The target is a bacterial toxin, or possibly one domain of it: MRNKRIEFNTEKNDWLKKERGISFEEVIRAIESEAGLLDDVQHSLHKHQHVFVINMRGYAYNVPYVEDEEKIFLKTAYPSRKAKKIYKLK

The starting design is a 94-residue minibinder: QDPSNYTRREVRRAKRELRRRLERLGRRLERERRRPRVNVRRLERLEKQLGYLVLDLIVLVDAPKVTEAEKREIEAMINAAEEAVVTIMKMLRQ

Here is the predicted structure of the unmutated complex.
């Protein structure tokens, strides 16, 4: 379990809720759960860029984020067919 | 690429290039939407390319020399790329 606080842009969260029916609050619950966090990858060319791969409601999402010494900052969340297939989500 | 080192010229060039990538991928998706049958491999390739575009836009939007107006523009491009991915997902569920 990570010790850093997780933050996000509230305007983006509002957009995700309105346009996509998902929220960063839901994303955070998945990241912090044993079954919800599928992978955590560091971008090979942009070392400060990371992507959580999560299971949310039975579907896989990519969640790009940046991290500093005190916090993780979520940038967005969008679905991933590749991860759905890799992790055989129903 | 380290966005902290971009000059104003490099920011403008990168923004222009990423916008062109978004437009090209958008046209490819529109062509796929017009086809009578879904081609799974082509849509999966589009999804992958849109994902890379989202990451490149995220890197650019945090560059120090990006103006507030440009930040809003880049954020709109991120949203558009994400919606394109959602459209692909909906097509693949058929």
């Amino acid at each position: 379990m990570r010790n850093k606080r997780i933050e996000f842009n509230t305007e983006k969260n509002d957009w995700l809720k309105k346009e996509r029916g998902i929220s960063f609050e839901e994303v955070i619950r998945a990241i912090e759960s044993e079954a919800g966090l599928l992978d955590d990858v560091q971008h090979s060319l942009h070392k400060h860029q990371h992507v959580f791969v999560i299971n949310m409601r039975g579907y896989a999402y990519n969640v790009p984020y940046v991290e500093d010494e005190e916090k993780i900052f979520l940038k967005t969340a969008y679905p991933s067919r590749k991860a759905k297939k890799i992790y055989k989500l129903k | 690429q380290d966005p902290s080192n971009y000059t104003r010229r490099e920011v403008r060039r990168a923004k222009r290039e990423l916008r062109r990538r978004l437009e090209r991928l958008g046209r490819r998706l529109e062509r796929e939407r017009r086809r009578p049958r879904v081609n799974v491999r082509r849509l999966e390739r589009l999804e992958k390319q849109l994902g890379y575009l989202v990451l490149d836009l995220i890197v650019l939007v945090d560059a120090p020399k990006v103006t507030e107006a440009e930040k809003r523009e880049i954020e709109a491009m991120i949203n558009a790329a994400e919606e394109a991915v959602v459209t692909i997902m909906k097509m693949l569920r058929q």

The site on the target combines a largely nonpolar surface, formed by Trp15, Pro64, Tyr78 and Pro79, with the positively charged Lys12, Arg20, Lys75, Arg81 and Lys85. The binder covers it with helices 2 and 3. Every structure here is predicted, and every binding outcome is inferred from those structures, with nothing measured. Each design is made from the parent, meaning the best design so far, and compared with it.

## Design 1: Thr87Ile

With Thr87Ile in helix 3, the design is predicted to bind about as well as the parent. Neither threonine nor isoleucine makes a steady contact with the target, so the more hydrophobic side chain presumably has nothing to engage. Thr87 stays.

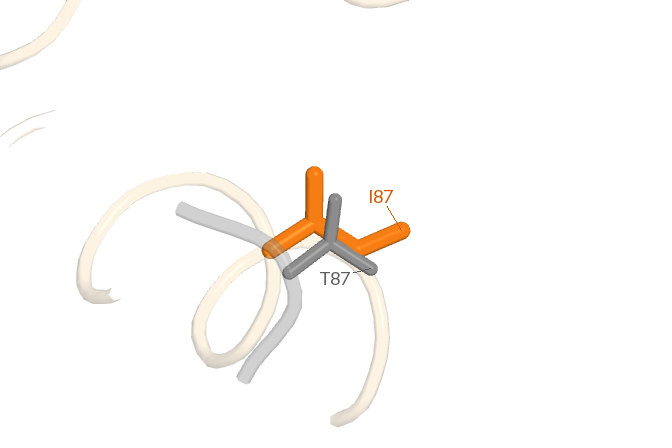
Thr87Ile, with the old side chain in gray and the new in orange; target residues, blue in the close-ups, are too distant to appear here. Dashes in these pictures mark polar contacts in a single prediction; the text follows the consensus of the predictions, so the two can differ.

## Design 2: Met89Lys

Met89Lys, also in helix 3, is predicted to bind far worse. The parent's methionine lies against the target's Pro79 and Arg81, whereas the mutant cannot be placed on the target with confidence. A likely reason is that lysine brings a positive charge to a nonpolar contact beside an arginine. Met89 is retained.

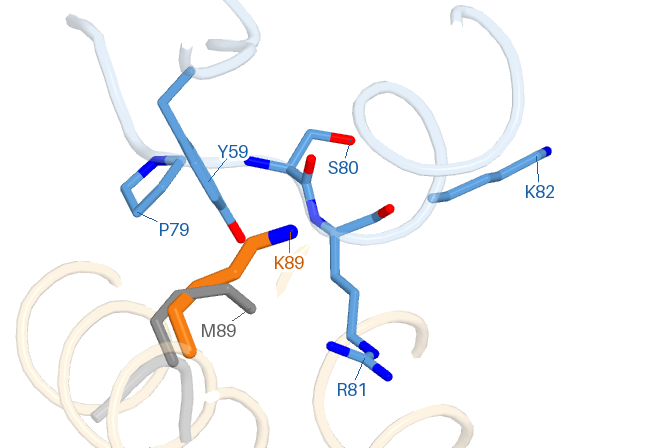
Met89Lys laid onto the parent's pose, with target residues Tyr59, Pro79 and Arg81.

## Design 3: Ile58Leu

The helix 2 mutation Ile58Leu gives a design predicted to bind better, and it becomes the parent. Both isomers touch the target's Pro64 and Lys75. Elsewhere, the binder's Glu82 gains packing against the target's Arg20. Leucine branches one carbon farther from the backbone and generally suits helices better, which may improve the fit, though its unchanged partners leave the cause open.

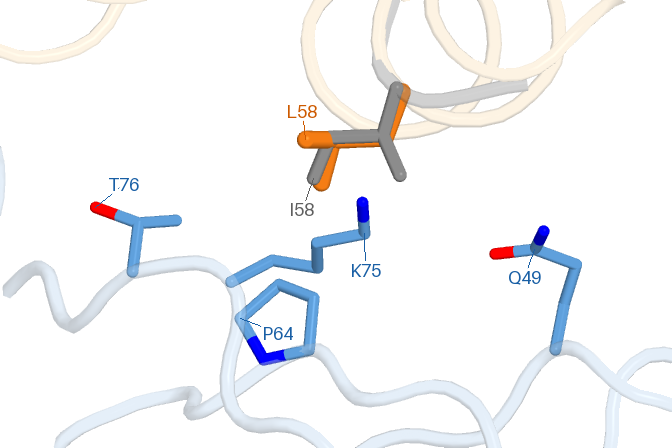
Ile58Leu among target residues Gln49, Pro64, Lys75 and Thr76.

## Design 4: Glu44Arg

Reversing a charge in helix 2 with Glu44Arg makes predicted binding worse. Glu44 forms salt bridges with the target's Arg81 and Lys85. Arginine still rests against Arg81, but now puts a positive charge near both, probably turning attraction into repulsion. The binder's Glu47 also loses its hydrogen bond to the backbone of Arg81. The mutation is dropped.

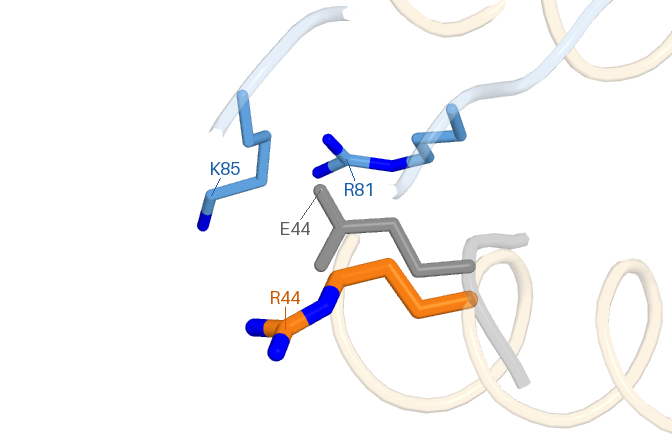
Glu44Arg beside the target's Arg81 and Lys85.

## Design 5: Glu44Leu

Glu44Leu makes the same position neutral, and the design is predicted to bind worse. Leucine keeps the packing against the target's Arg81 but forms neither salt bridge. The binder's Glu47 gains contacts with the target's Ser80 and Lys82, while binder Lys48 comes near the like charge of Lys82 and binder Met89 loses touch with Arg81. Together with Glu44Arg, this suggests that the negative charge itself is useful. The parent is unchanged.

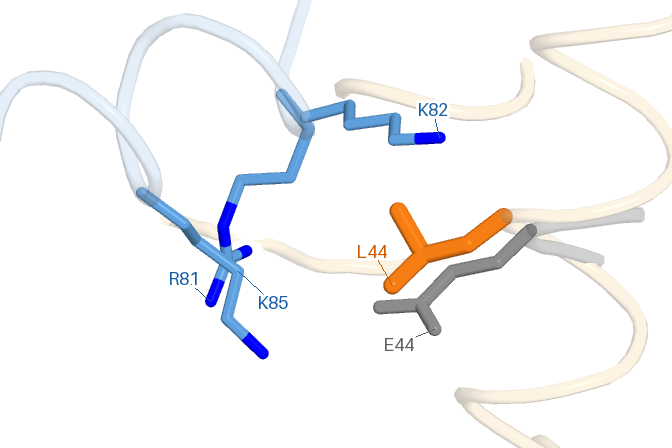
Glu44Leu with target residues Arg81, Lys82 and Lys85.

## Design 6: Glu82Asp/Glu83Asp

Glu82Asp/Glu83Asp shortens two neighbouring acids in helix 3 and is predicted to bind far worse. In the parent, Glu82 bridges the target's Lys12 and Arg20, hydrogen bonds to Thr76, and packs against Arg20, Thr76 and Tyr78. Asp82 keeps only the Lys12 salt bridge and the Thr76 hydrogen bond. Asp83 still pairs with Arg20 but gives up Glu83's contact with the target's Trp15. Since charge is conserved, lost reach is the likely cause, although the cost cannot be divided between the mutations. Neither is kept.

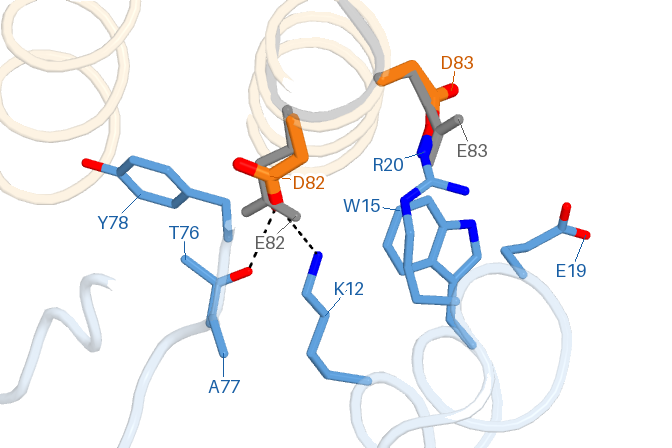
Glu82Asp/Glu83Asp facing the target's Lys12, Trp15, Arg20, Thr76 and Tyr78.

## Design 7: Glu82Ile

The Glu82Ile design is predicted to bind worse than the parent. Isoleucine lies against the target's Arg20 and Tyr78, but cannot supply the salt bridges or the hydrogen bond. The binder's Glu44, Glu83 and Val86 also lose packing, while its Leu55 gains contact with the target's Val51. Nonpolar contact apparently does not replace the polar network, and Glu82 stays.

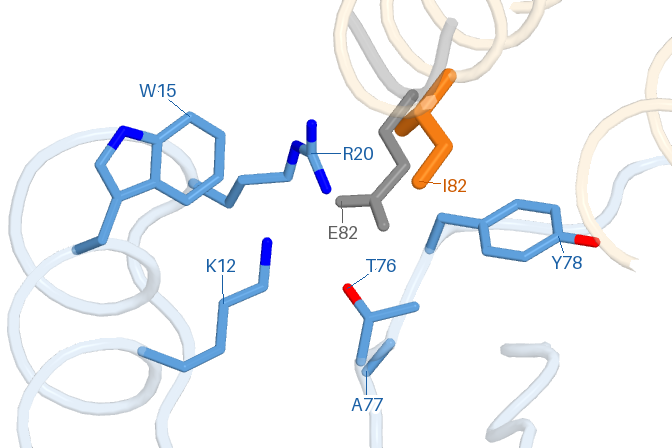
Glu82Ile near target residues Lys12, Arg20, Thr76 and Tyr78.

## Design 8: Glu47Lys

With Glu47Lys in helix 2, predicted binding is far worse. Glu47 sits against the target's Arg81 and hydrogen bonds to its backbone; the lysine version yields no reliable model of the complex. A lysine side chain cannot accept a hydrogen bond and is plausibly repelled by this basic stretch of the target. The parent stands.

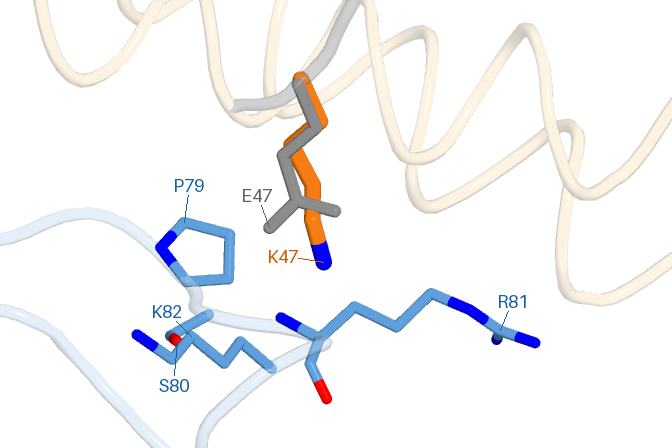
Glu47Lys superimposed on the parent's pose, beside the target's Pro79, Ser80, Arg81 and Lys82.

## Design 9: Glu82His

Glu82His is predicted to bind far worse and is set aside. The mutant has no dependable placement on the target, so its contacts cannot be read. Histidine's bulky, mostly neutral ring is probably a poor substitute for a carboxylate between the target's Lys12 and Arg20.

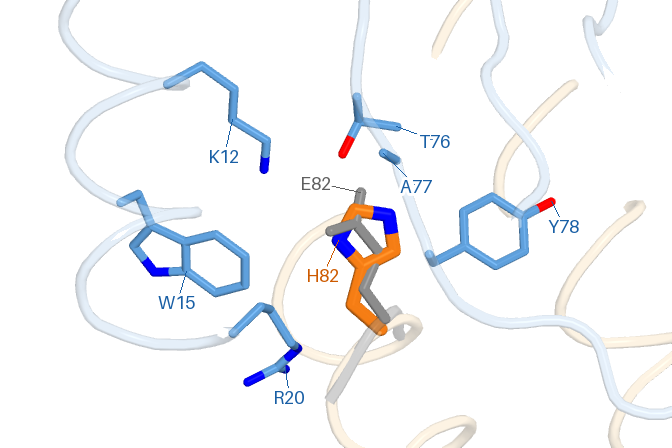
Glu82His with the target's Lys12, Trp15, Arg20 and Thr76.

## Design 10: Glu82Gln

Exchanging acid for amide in Glu82Gln gives a design predicted to bind far worse. Glutamine hydrogen bonds to the target's Lys12 and Thr76 and still touches Thr76, but both salt bridges disappear, along with packing against Arg20 and Tyr78. The binder's Leu55 again picks up the target's Val51.

Glutamine has nearly the shape of glutamate, so the comparison points to the importance of charge. The contacts do not settle why isoleucine costs less, though its packing against Arg20 and Tyr78 may help. Glu82 remains.

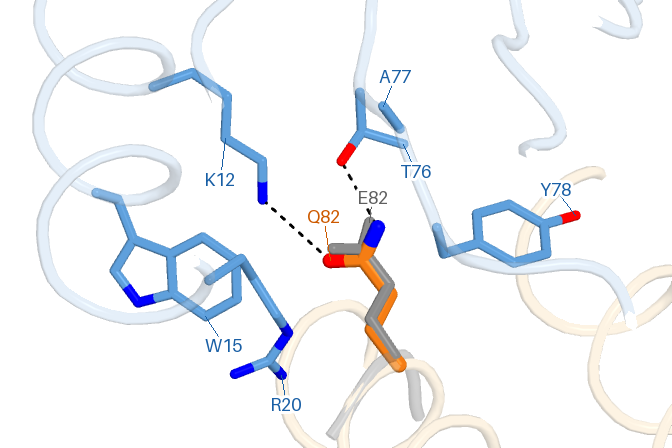
Glu82Gln among target residues Lys12, Arg20, Thr76 and Tyr78.

## Design 11: Leu58Met

Leu58Met is predicted to bind far worse. Where leucine contacts the target's Pro64 and Lys75, methionine contacts Lys75 and Thr76. The binder's Glu47 also loses its hydrogen bond to the target's Arg81 backbone. A flexible, unbranched chain may fill the space beside Pro64 less well, even though it is also hydrophobic. Leu58 is retained.

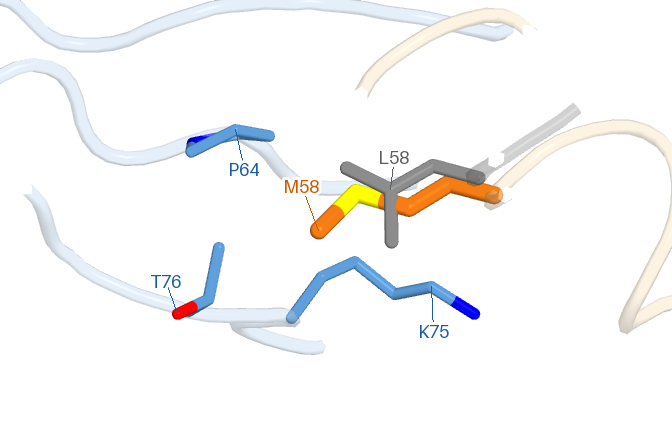
Leu58Met next to the target's Pro64, Lys75 and Thr76.

## Design 12: Glu44Asp/Lys48Gln

Carrying Glu44Asp/Lys48Gln in helix 2, the design is predicted to bind better, and both mutations enter the parent. Asp44 preserves the salt bridges to the target's Arg81 and Lys85. Lys48 has no steady contact, and Gln48 only grazes the target's Lys82. The binder's Met89 also gains contact with the target's Tyr59. Removing a positive charge near Lys82 may help, as may the shorter acid, but neither mutation is tested alone.

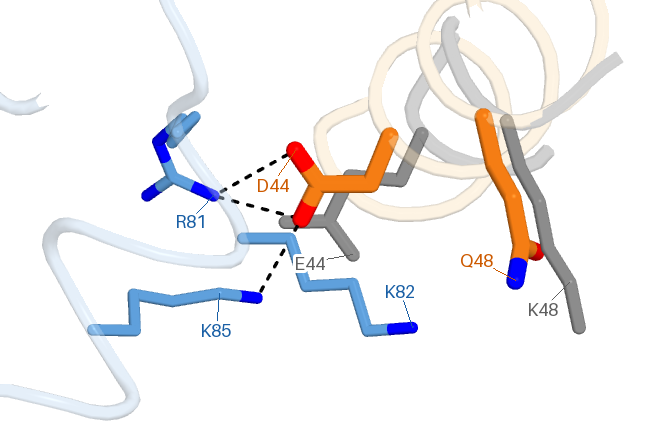
Glu44Asp/Lys48Gln opposite target residues Arg81, Lys82 and Lys85.

## Design 13: Glu83Met

Glu83Met in helix 3 improves predicted binding and is carried forward. In the current parent, Glu83 touches the target's Trp15 but no longer shows its earlier salt bridge to Arg20. Methionine packs against both residues, although the binder's Glu82 gives up its own packing against Arg20. A long nonpolar chain plausibly suits the tryptophan ring and the hydrocarbon part of the arginine better than an unpaired acid does.

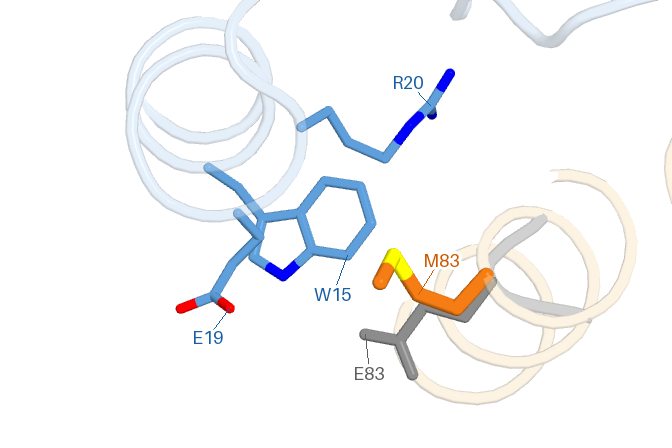
Glu83Met with the target's Trp15, Glu19 and Arg20.

## Design 14: Val85Asp/Arg93Ala

The helix 3 pair Val85Asp/Arg93Ala is predicted to bind far worse. Position 85 trades packing against the target's Pro79 for a salt bridge to Arg20, and position 93 loses its contact with the target's Tyr59. New contacts appear at the binder's Gly51, Glu82 and Met83, but its Glu47 lets go of the target's Ser80 and Arg81, suggesting a shifted pose. Charge on a nonpolar patch, loss of the arginine, or both could be responsible. Neither mutation is kept.

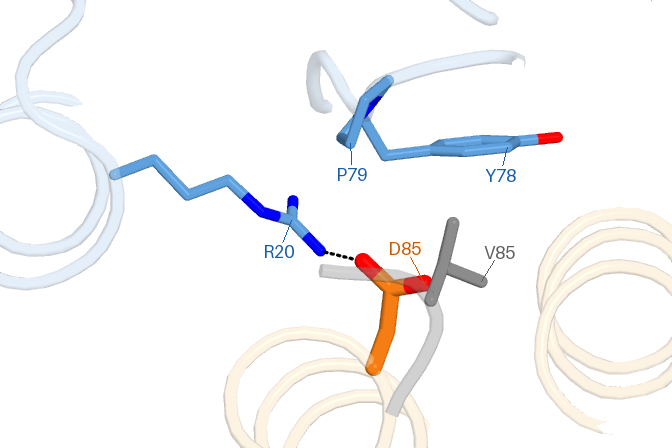
Val85Asp near target residues Arg20, Tyr78 and Pro79.

## Design 15: Asp62Ser

Asp62Ser in helix 2 leaves predicted binding essentially unchanged. Aspartate forms a salt bridge with the target's Lys75, while serine has no lasting partner. This bridge seems to contribute little, as is common when water competes for both charges. The parent keeps Asp62.

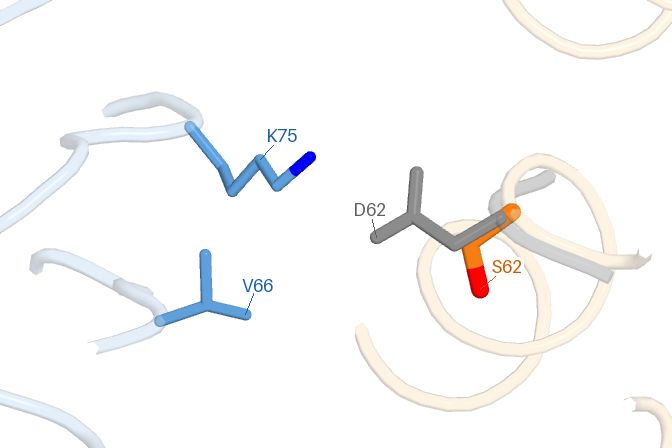
Asp62Ser beside the target's Val66 and Lys75.

## Design 16: Glu47Asp/Leu58Phe

With Glu47Asp/Leu58Phe in helix 2, the design is predicted to bind worse. Asp47 still touches the target's Arg81 but loses the backbone hydrogen bond and the contact with Ser80. Phe58, like methionine before it, exchanges the target's Pro64 for Thr76. The target's Tyr78 gains contact with the binder's Val85 and loses it with Glu82. Shorter reach at 47 and extra bulk at 58 are both plausible causes, and the pair is dropped.

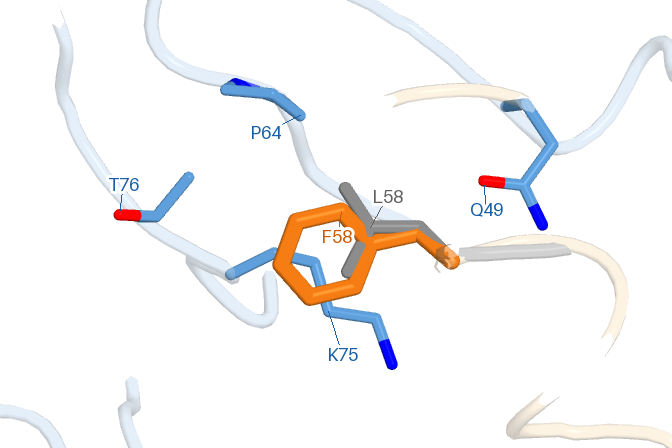
Leu58Phe among the target's Gln49, Pro64, Lys75 and Thr76.

## The resulting binder

The best design is design 13, which carries Glu44Asp/Lys48Gln/Ile58Leu/Glu83Met. Its interface is modelled with confidence, and it is predicted to bind far better than the starting design.

Its sequence is: QDPSNYTRREVRRAKRELRRRLERLGRRLERERRRPRVNVRRLDRLEQQLGYLVLDLLVLVDAPKVTEAEKREIEAMINAAEMAVVTIMKMLRQ

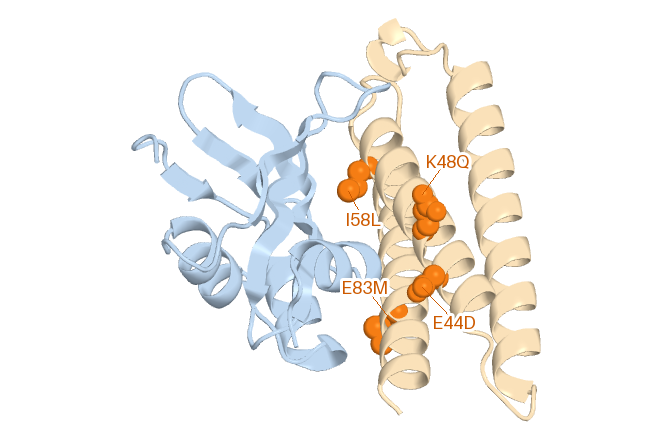
The whole final complex, with the target in pale blue, the binder in pale orange and the side chains that differ from the start as orange spheres.

Against this target, the predictions favor well-placed acids on the binder. Position 82 does best as glutamate, with the charge and reach to join the target's Lys12, Arg20 and Thr76. Position 44 favors an acid facing the target's Arg81 and Lys85, and position 47 a glutamate that reaches the Arg81 backbone. Neutral Gln48 is favored together with Asp44, while the changes tried at 62 and 87 matter little.

The predictions also favor nonpolar side chains of particular shapes: leucine at 58 against the target's Pro64, methionine at 83 against its Trp15 and Arg20, and methionine at 89, probably with valine at 85, over its Pro79. They argue against positive charge at binder positions 44, 47 and 89, against neutral replacements at 82, and against longer or bulkier side chains at 58 that give up the contact with the target's Pro64.